A nanobody against a zeta toxin domain-containing protein

The starting design was a nanobody that set all three binding loops against helices and strands of its target, a zeta toxin domain-containing protein. The structures were computed, so every effect on binding here is a prediction, not a measurement.

The target sequence: MPKCWIIAGPNGAGKTTFALEYLANVVGCTHFINADLIAAGLSPLAPEQELITAGKLLLKEVENCIHKKKDFAVETTLAGKNYLKLIKRLKAQNWDVDLIYLALPSVELSKERVTERVKHGGHNIPVTALERRFGKSLKNLFEEYSKRVDNCVCFINHLNSPEIVFEKNIAGMIVANQYYYDLLKKKADK

The starting nanobody: QVQLVESGGGSVQAGGSLRLSCAASGKSLKNYSVGWFRQAPGKEREGVAALNGFTGATYYADSVKGRFTVSLDNAKNTVYLQMNSLKPEDTALYYCAATPKFSLRLLLPEIYDYWGQGTQVTVSA

Structure prediction before any mutation:
């Protein structure tokens, strides 16, 4: 059964580091698709000018993976609902879809980590976008995406070692850390 | 692929201790979840102990809590099961298993992708 991973969470949650370590080194999936990285590859000095083209290239690569039945992964903040159609299509074609969500306990930690990343040559994200995406991403996780994927695992990644908050699949939901589950749920409602 | 080979089984009197080892080859078990299972004659294979390789969290069957400890040595790519205060009902064939999947259901055998051949533990009264 071909497999798709959605690696999701707010900016600064460690999605790219997780994807490199897990997807490439543990499960051997090298088809990791990120529109922001495509845009940066097209125009390293002005990637925002290539966002439309990068989005089209992302869709083309996804189509290629689906046609060839090749495992792939996408990275997203999950702040939009644009992957809901993809999930529906993949499941209709007997794909297994996993959602791995890397949460942070606050938008302030997201801002702090983005600031630190920029100091080391990483991409900057406007503060208003960080604030808007943080709550929206959690809302979409709980209300839409976790209900539609085959497996959903949510981590809290604010310390040296990530911790599972909950797991949801066809067998039901297990909450491993009620404190962080409730905290994330509260932030999703805002 | 991951290949797993158990060792350290044997016979011991009740109250004794054994340490099982599971050496992995092919890939590093870093960020894998690993588990120990056992099957007594006429019984279903049951989960004994597991370790989530990404979080480091450990899980134990109620029947072994406080007596068994699971651990992973990344440098040796080896999973251990320390079994203390052994009882005759611990007598079984013990299996090591591994999966790259993230799950809290790590005592369920169907979660696991890779299995060892097993090592026998016999505890006499």
């Amino acid at each position: 059964m071909p497999k798709c991973w959605i690696i999701a969470g707010p900016n600064g949650a460690g999605k790219t580091t997780f994807a490199l370590e897990y997807l490439a080194n543990v499960v051997g999936c090298t088809h990791f698709i990120n529109a922001d990285l495509i845009a940066a590859g097209l125009s390293p000095l002005a990637p925002e000018q290539e966002l439309i083209t990068a989005g089209k290239l992302l869709l083309k690569e996804v189509e290629n993976c689906i046609h060839k039945k090749k495992d792939f992964a996408v990275e997203t903040t999950l702040a939009g609902k644009n992957y809901l159609k993809l999930i529906k299509r993949l499941k209709a074609q007997n794909w297994d879809v996993d959602l791995i969500y890397l949460a942070l306990p606050s938008v302030e930690l997201s801002k702090e980590r983005v600031t630190e990343r920029v100091k080391h040559g990483g991409h900057n994200i406007p503060v208003t976008a960080l604030e808007r995406r943080f709550g929206k991403s959690l809302k979409n996780l709980f209300e839409e995406y976790s209900k539609r994927v085959d497996n959903c695992v949510c981590f809290i990644n604010h310390l040296n070692s990530p911790e599972i908050v909950f797991e949801k699949n066809i067998a039901g939901m297990i909450v491993a850390n009620q404190y962080y589950y409730d905290l994330l749920k509260k932030k999703a409602d805002k | 692929q991951v290949q797993l080979v158990e060792s350290g089984g044997g016979s011991v009197q009740a109250g004794g201790s054994l340490r099982l080892s599971c050496a992995a080859s092919g890939k590093s078990l870093k960020n894998y979840s690993v588990g120990w299972f056992r099957q007594a004659p006429g019984k279903e294979r049951e989960g004994v102990a597991a370790l989530n390789g990404f979080t480091g969290a450990t899980y134990y069957a109620d029947s072994v809590k406080g007596r068994f400890t699971v651990s992973l040595d990344n440098a040796k790519n080896t999973v251990y099961l320390q079994m203390n205060s052994l009882k005759p009902e611990d007598t079984a064939l013990y299996y090591c298993a591994a999966t790259p999947k993230f799950s809290l259901r790590l005592l369920l055998p169907e979660i696991y992708d890779y299995w060892g051949q097993g090592t026998q533990v016999t505890v006499s009264a």

Numbering runs sequentially along each chain, not by an antibody scheme. In CDR1, Asn31 and Tyr32 hydrogen-bonded to target Glu21 and Val26, respectively. Phe54 in CDR2 and Phe102 in CDR3 shared a hydrophobic patch around target Phe18 and Phe155, while Ser103, Leu104 and Arg105 gathered at target Glu167. Each variant was compared with the baseline, the best design up to that point.

The first variant combined Phe54Glu and Thr55Ser. Phe54 had rested on target Phe18, Phe155 and Pro162, and Thr55 on target Phe155 and Ile164. The pair was predicted to weaken binding greatly, and no reliable pose emerged. A carboxylate on an oily surface was probably costly, though the lost threonine methyl may also have mattered.

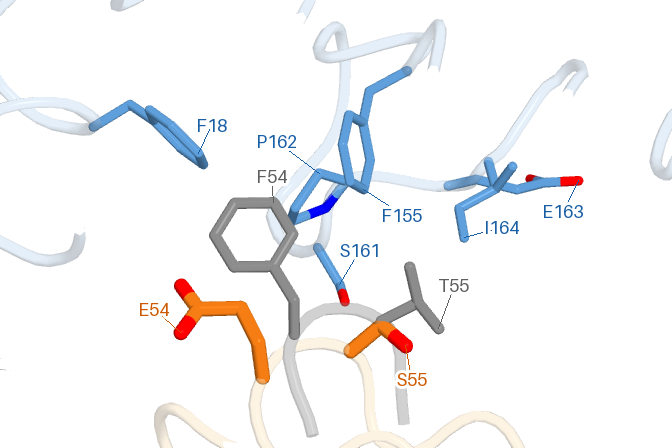
Phe54Glu and Thr55Ser laid onto the earlier pose near target Phe18 and Phe155, with old side chains gray, new ones orange and target residues blue. The close-ups each come from a single predicted structure, whose polar contacts are dashed; only those that persist from model to model count as bonds in the text.

Next came Tyr32Gly with Ile111Leu. Tyr32 had leaned on target Val26 and bonded to its backbone, while Ile111 in CDR3 had no lasting target contact. Predicted binding strengthened greatly, and both replacements entered the baseline. Gly32 only grazed Val26 and Leu111 made no steady contact, but binder Lys27 now met target Val26 and Val27, and binder Ser28 formed a backbone-to-backbone hydrogen bond with target Asn25. Some CDR2 and CDR3 contacts were lost. Removing the ring may have let CDR1 settle against the helix, although the two replacements were not separated.

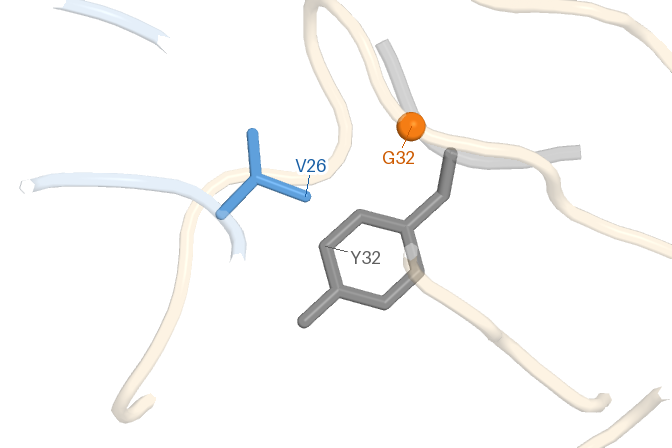
Tyr32Gly beside target Val26.

Ser28His was then paired with Phe54Leu. Ser28 had held the backbone bond to target Asn25, and Phe54 had touched target Phe18, Leu102, Phe155 and Pro162. This variant was expected to bind far more weakly and could not be placed with confidence. Leucine may have covered the patch poorly, or histidine may have crowded the helix.

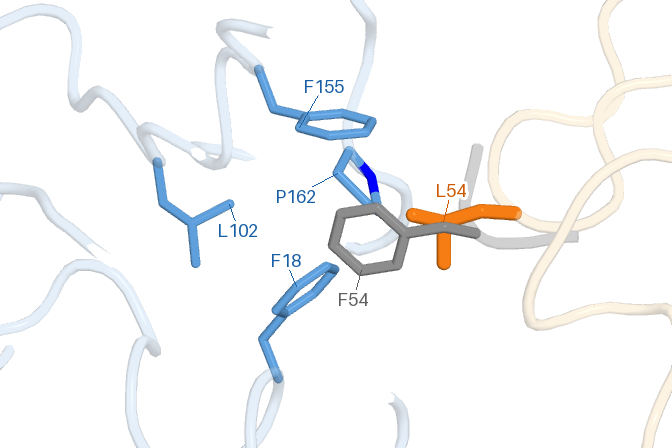
Phe54Leu among target Phe18, Leu102, Phe155 and Pro162.

Lys30Ser changed a CDR1 residue that had formed a salt bridge with target Glu21. On its own, it sharply weakened predicted binding, leaving no dependable pose. Serine is short and neutral, so loss of the charge pair was the likely cause.

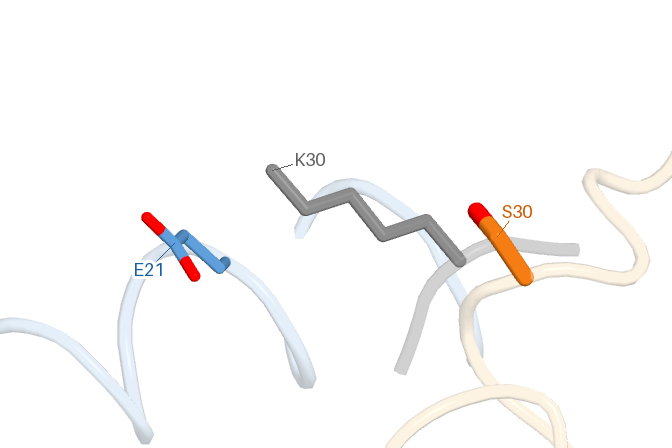
Lys30Ser beside target Glu21.

Asn52Tyr replaced a CDR2 residue that had only brushed target Phe155 and Ile164. Binding was predicted to become much weaker. The new contacts were uncertain, but a large, rigid ring may not have fitted the space available.

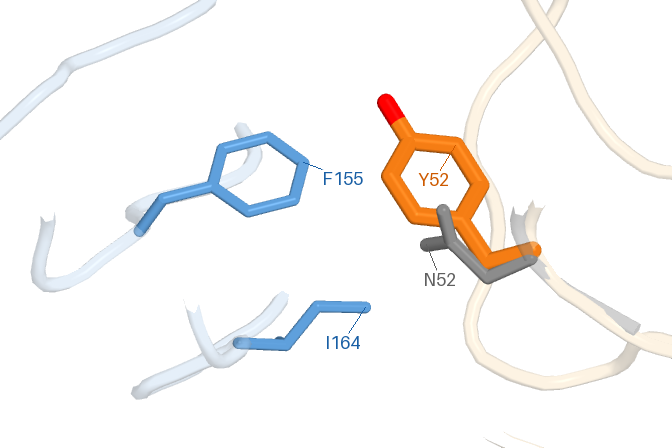
Asn52Tyr laid onto the earlier pose near target Phe155 and Ile164.

Asn52Leu changed that same asparagine at the margin of target Phe155 and Ile164. It was predicted to strengthen binding and was carried into the baseline. Leu52 settled against target Ile164, while binder Lys27 lost its contacts with target Val26 and Val27. Leucine is close to asparagine in shape but nonpolar, so it plausibly suited the isoleucine without bringing tyrosine's bulk.

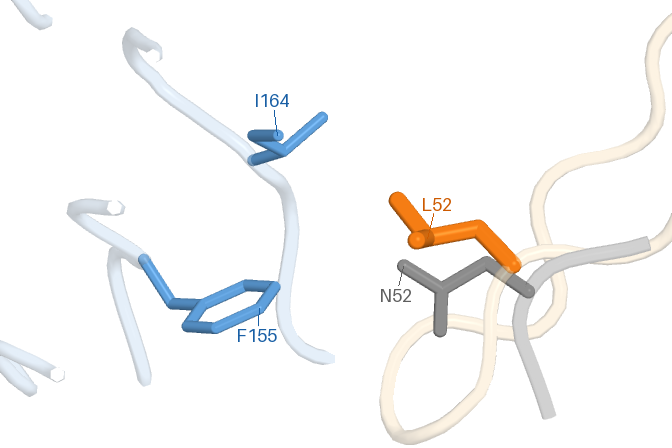
Asn52Leu near target Phe155 and Ile164.

In CDR3, Phe102Tyr came with Ser103Arg. Phe102 had nestled among target Phe18, Tyr22, Ile100, Val153 and Phe155, and Ser103 had hydrogen-bonded to target Glu167. The result was a large predicted weakening, with no trustworthy pose. Burying a hydroxyl among nonpolar groups may have been costly, and arginine, despite its complementary charge, may have been too long for serine's place.

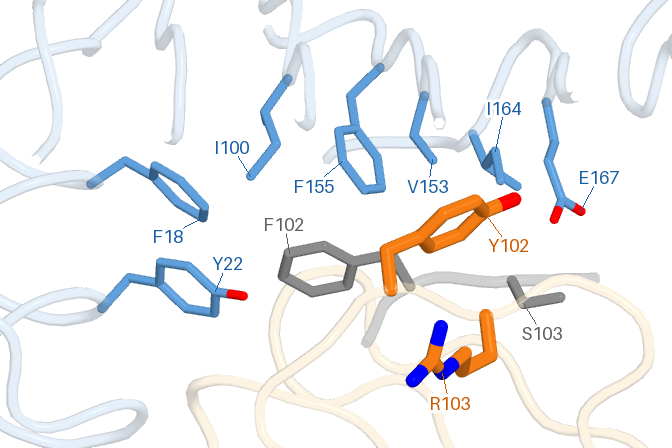
Phe102Tyr and Ser103Arg laid onto the earlier pose near target Phe18, Tyr22, Phe155 and Glu167.

Phe54Pro exchanged the ring that had lain across target Phe18, Leu102, Phe155 and Pro162. Modelled binding weakened greatly, and the nanobody's placement became uncertain. This single replacement pointed to Phe54 itself as important, though proline could have both removed hydrophobic coverage and distorted the loop's backbone.

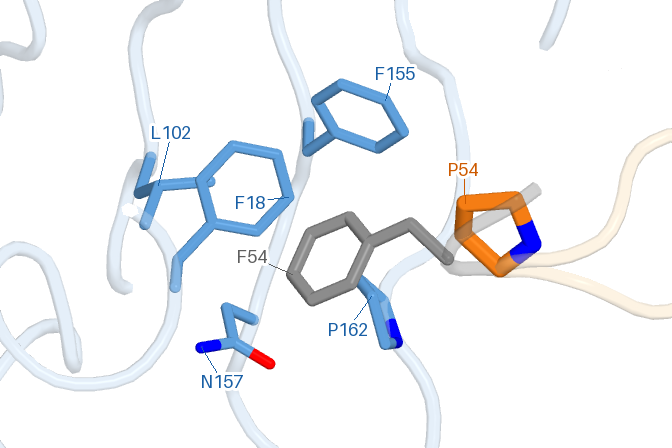
Phe54Pro near target Phe18, Leu102, Phe155 and Pro162.

Another variant joined Pro100Thr to Leu104Arg. Pro100 had touched target Val27 and bonded through its backbone to target Tyr22. Leu104 had sat against target Ile164, Ile174 and Ala176, its backbone bonded to target Glu167. Together they were predicted to weaken binding severely. No clear pose remained; threonine may have loosened the loop, and arginine would have brought charge to a nonpolar surface.

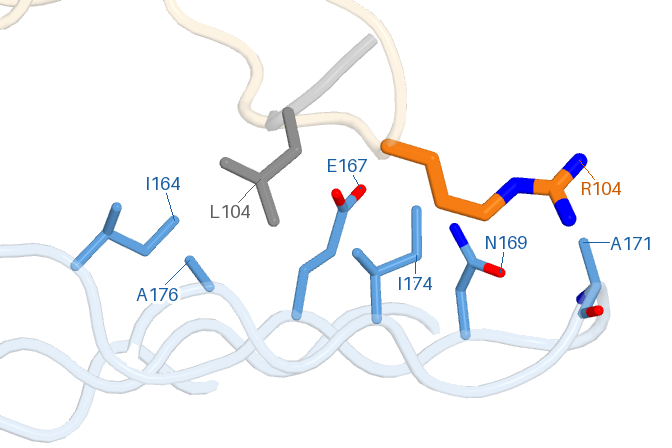
Leu104Arg laid onto the earlier pose near target Ile164, Glu167, Ile174 and Ala176.

Pro100Glu and Leu104Ile revisited the proline by target Tyr22 and Val27 and the leucine by target Ile164, Ile174 and Ala176. Predicted binding was again far weaker, without a settled pose. Isoleucine is hydrophobic but branches nearer the backbone, which might have spoiled the fit. The glutamate could equally have been responsible.

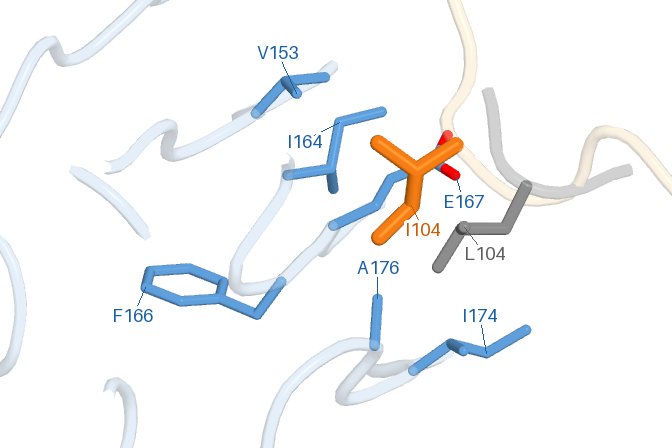
Leu104Ile near target Ile164, Glu167, Ile174 and Ala176.

Phe102Thr with Ser103Tyr altered the ring in the target's hydrophobic patch and the serine bonded to target Glu167. The pair greatly weakened computed binding, and its contacts could not be established. Threonine was probably too small to fill the ring's space, while tyrosine may have carried its hydroxyl beyond the glutamate.

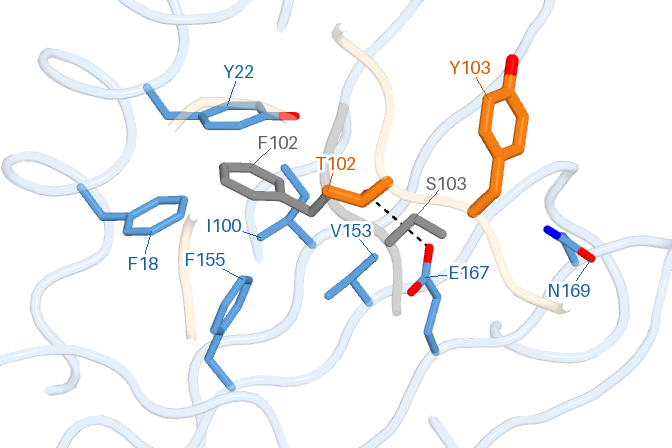
Phe102Thr and Ser103Tyr near target Phe18, Tyr22, Phe155 and Glu167.

Gly32Trp changed the CDR1 glycine that had scarcely reached target Val26. It was predicted to weaken binding. Tryptophan also only skimmed Val26. Elsewhere, binder Phe54 lost target Leu102 and Phe155 and gained target Glu21, and binder Thr55 lost target Pro162. Bulk at position 32 may have shifted CDR2 on its patch, in keeping with the earlier gain when tyrosine was removed.

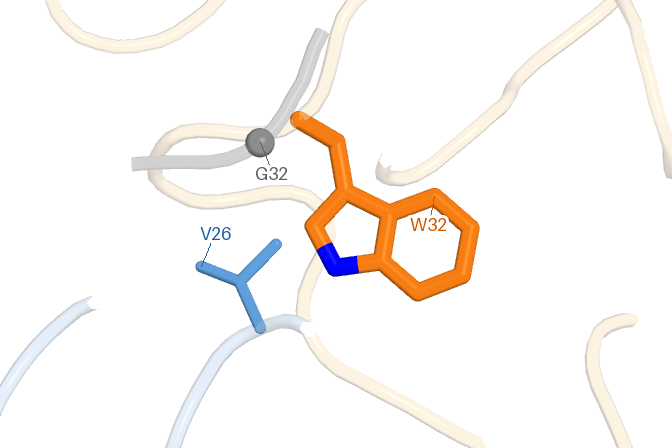
Gly32Trp beside target Val26.

Pro100Phe replaced only the proline that had met target Tyr22 and Val27. A large loss of binding strength was predicted, and no convincing pose was found. Proline's constrained backbone may have shaped CDR3 for the bond to Tyr22, which would also fit the variants carrying threonine or glutamate here.

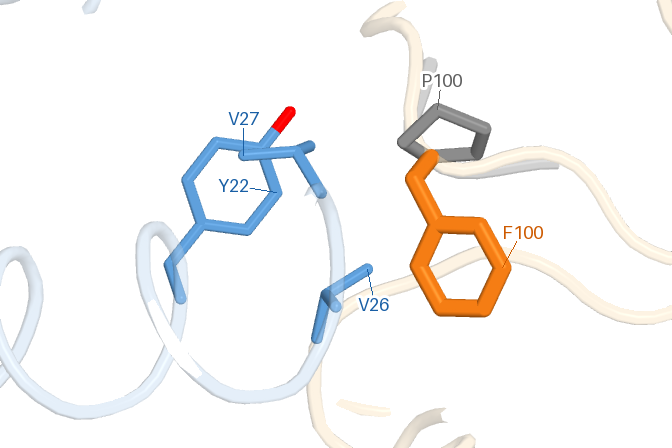
Pro100Phe laid onto the earlier pose near target Tyr22, Val26 and Val27.

Ser28Asn was combined with Phe54Leu. Ser28 had bonded to the backbone of target Asn25, and Phe54 had spanned target Phe18, Leu102, Phe155 and Pro162. Binding was expected to weaken greatly. Asn28 made no stable contact, and Leu54 kept only Phe155 and Pro162. Binder Asn31 traded its bond to target Glu21 for contact with target Val26, and CDR3 regained contacts with target Glu167 and Gly172. Reduced coverage of the patch and a loosened CDR1 were both plausible causes.

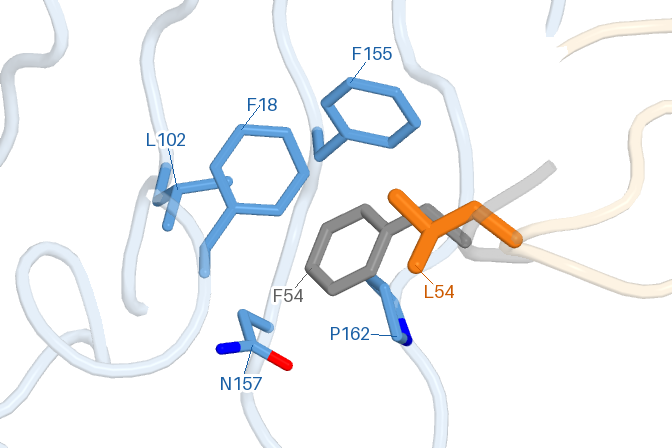
Phe54Leu near target Phe18, Leu102, Phe155 and Pro162.

Lys30His came with Arg105Tyr. Lys30 had made the salt bridge to target Glu21, while Arg105 in this baseline had lain against target Ile174. Predicted binding weakened steeply, and the pose was unresolved. Histidine is mostly neutral, so it may have lost the charge pair as serine presumably did, but tyrosine's share was unknown.

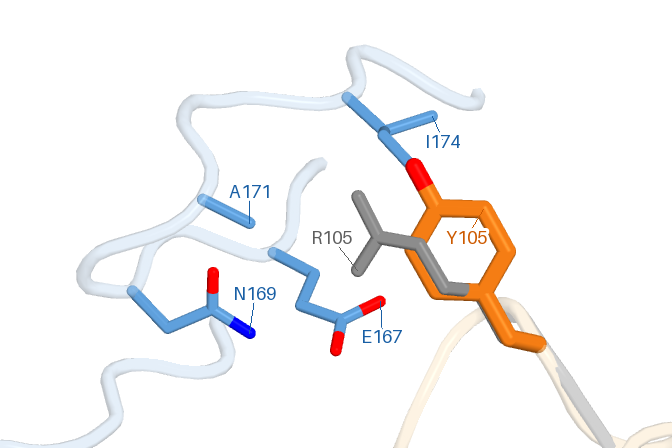
Arg105Tyr laid onto the earlier pose near target Glu167 and Ile174.

Leu52Tyr and Leu104Ile changed two leucines that had both touched target Ile164, with Leu104 also reaching target Ile174 and Ala176. The variant was predicted to bind much more weakly and had no reliable placement. Tyrosine at position 52 had already fared poorly alone, so it may have accounted for the loss regardless of the isoleucine.

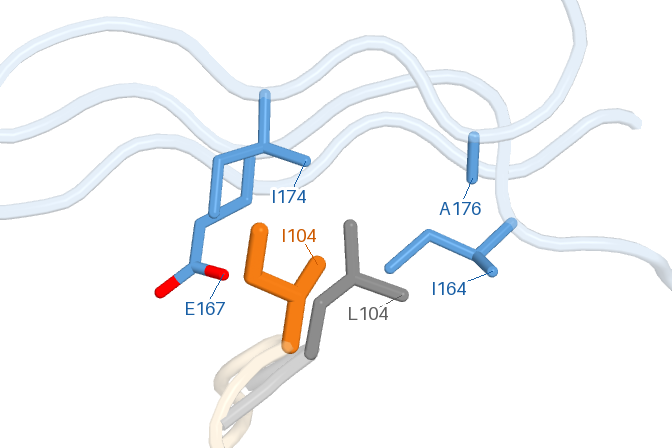
Leu104Ile laid onto the earlier pose near target Ile164, Ile174 and Ala176.

Thr55Ile replaced a threonine that had contacted target Phe155, Pro162 and Glu163 and bonded through its backbone to target Ser161. It was predicted to weaken binding greatly, leaving no firm contacts to explain why. This partly polar edge of the patch may have suited a small hydroxyl-bearing residue better than a larger, oily one.

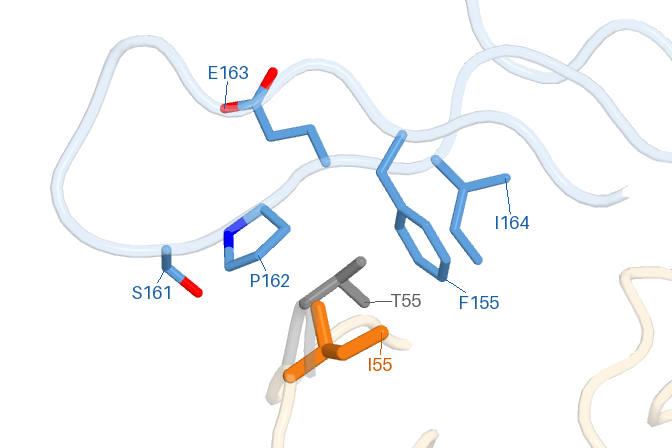
Thr55Ile near target Phe155, Ser161, Pro162 and Glu163.

The best design overall carried Tyr32Gly, Asn52Leu and Ile111Leu. It was predicted to bind far more strongly than the start, with moderate confidence in its modelled interface.

The final sequence: QVQLVESGGGSVQAGGSLRLSCAASGKSLKNGSVGWFRQAPGKEREGVAALLGFTGATYYADSVKGRFTVSLDNAKNTVYLQMNSLKPEDTALYYCAATPKFSLRLLLPELYDYWGQGTQVTVSA

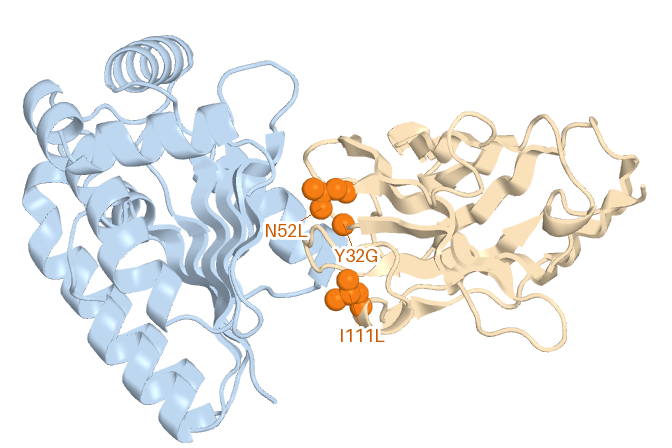
The whole final complex, with the target pale blue, the binder pale orange and the side chains that differ from the start as orange spheres.

For this target, the predictions favored a closely fitted hydrophobic center: binder Phe54 and Phe102 on the patch around target Phe18 and Phe155, with leucines at binder positions 52 and 104 against target Ile164. Around it, they favored a positive Lys30 opposite target Glu21, a small polar Thr55, a rigid Pro100 and little bulk at position 32. The best design also kept hydrogen bonds from binder Ser28, Asn31 and Ser103 to target Asn25, Glu21 and Glu167, respectively. Support was firmest at positions 30, 32, 52, 54, 55 and 100, each of which was changed alone. The predictions argued against aromatic rings at 32, 52 or 100, losing the charge at 30 and, less directly, putting charged or smaller side chains into the hydrophobic center.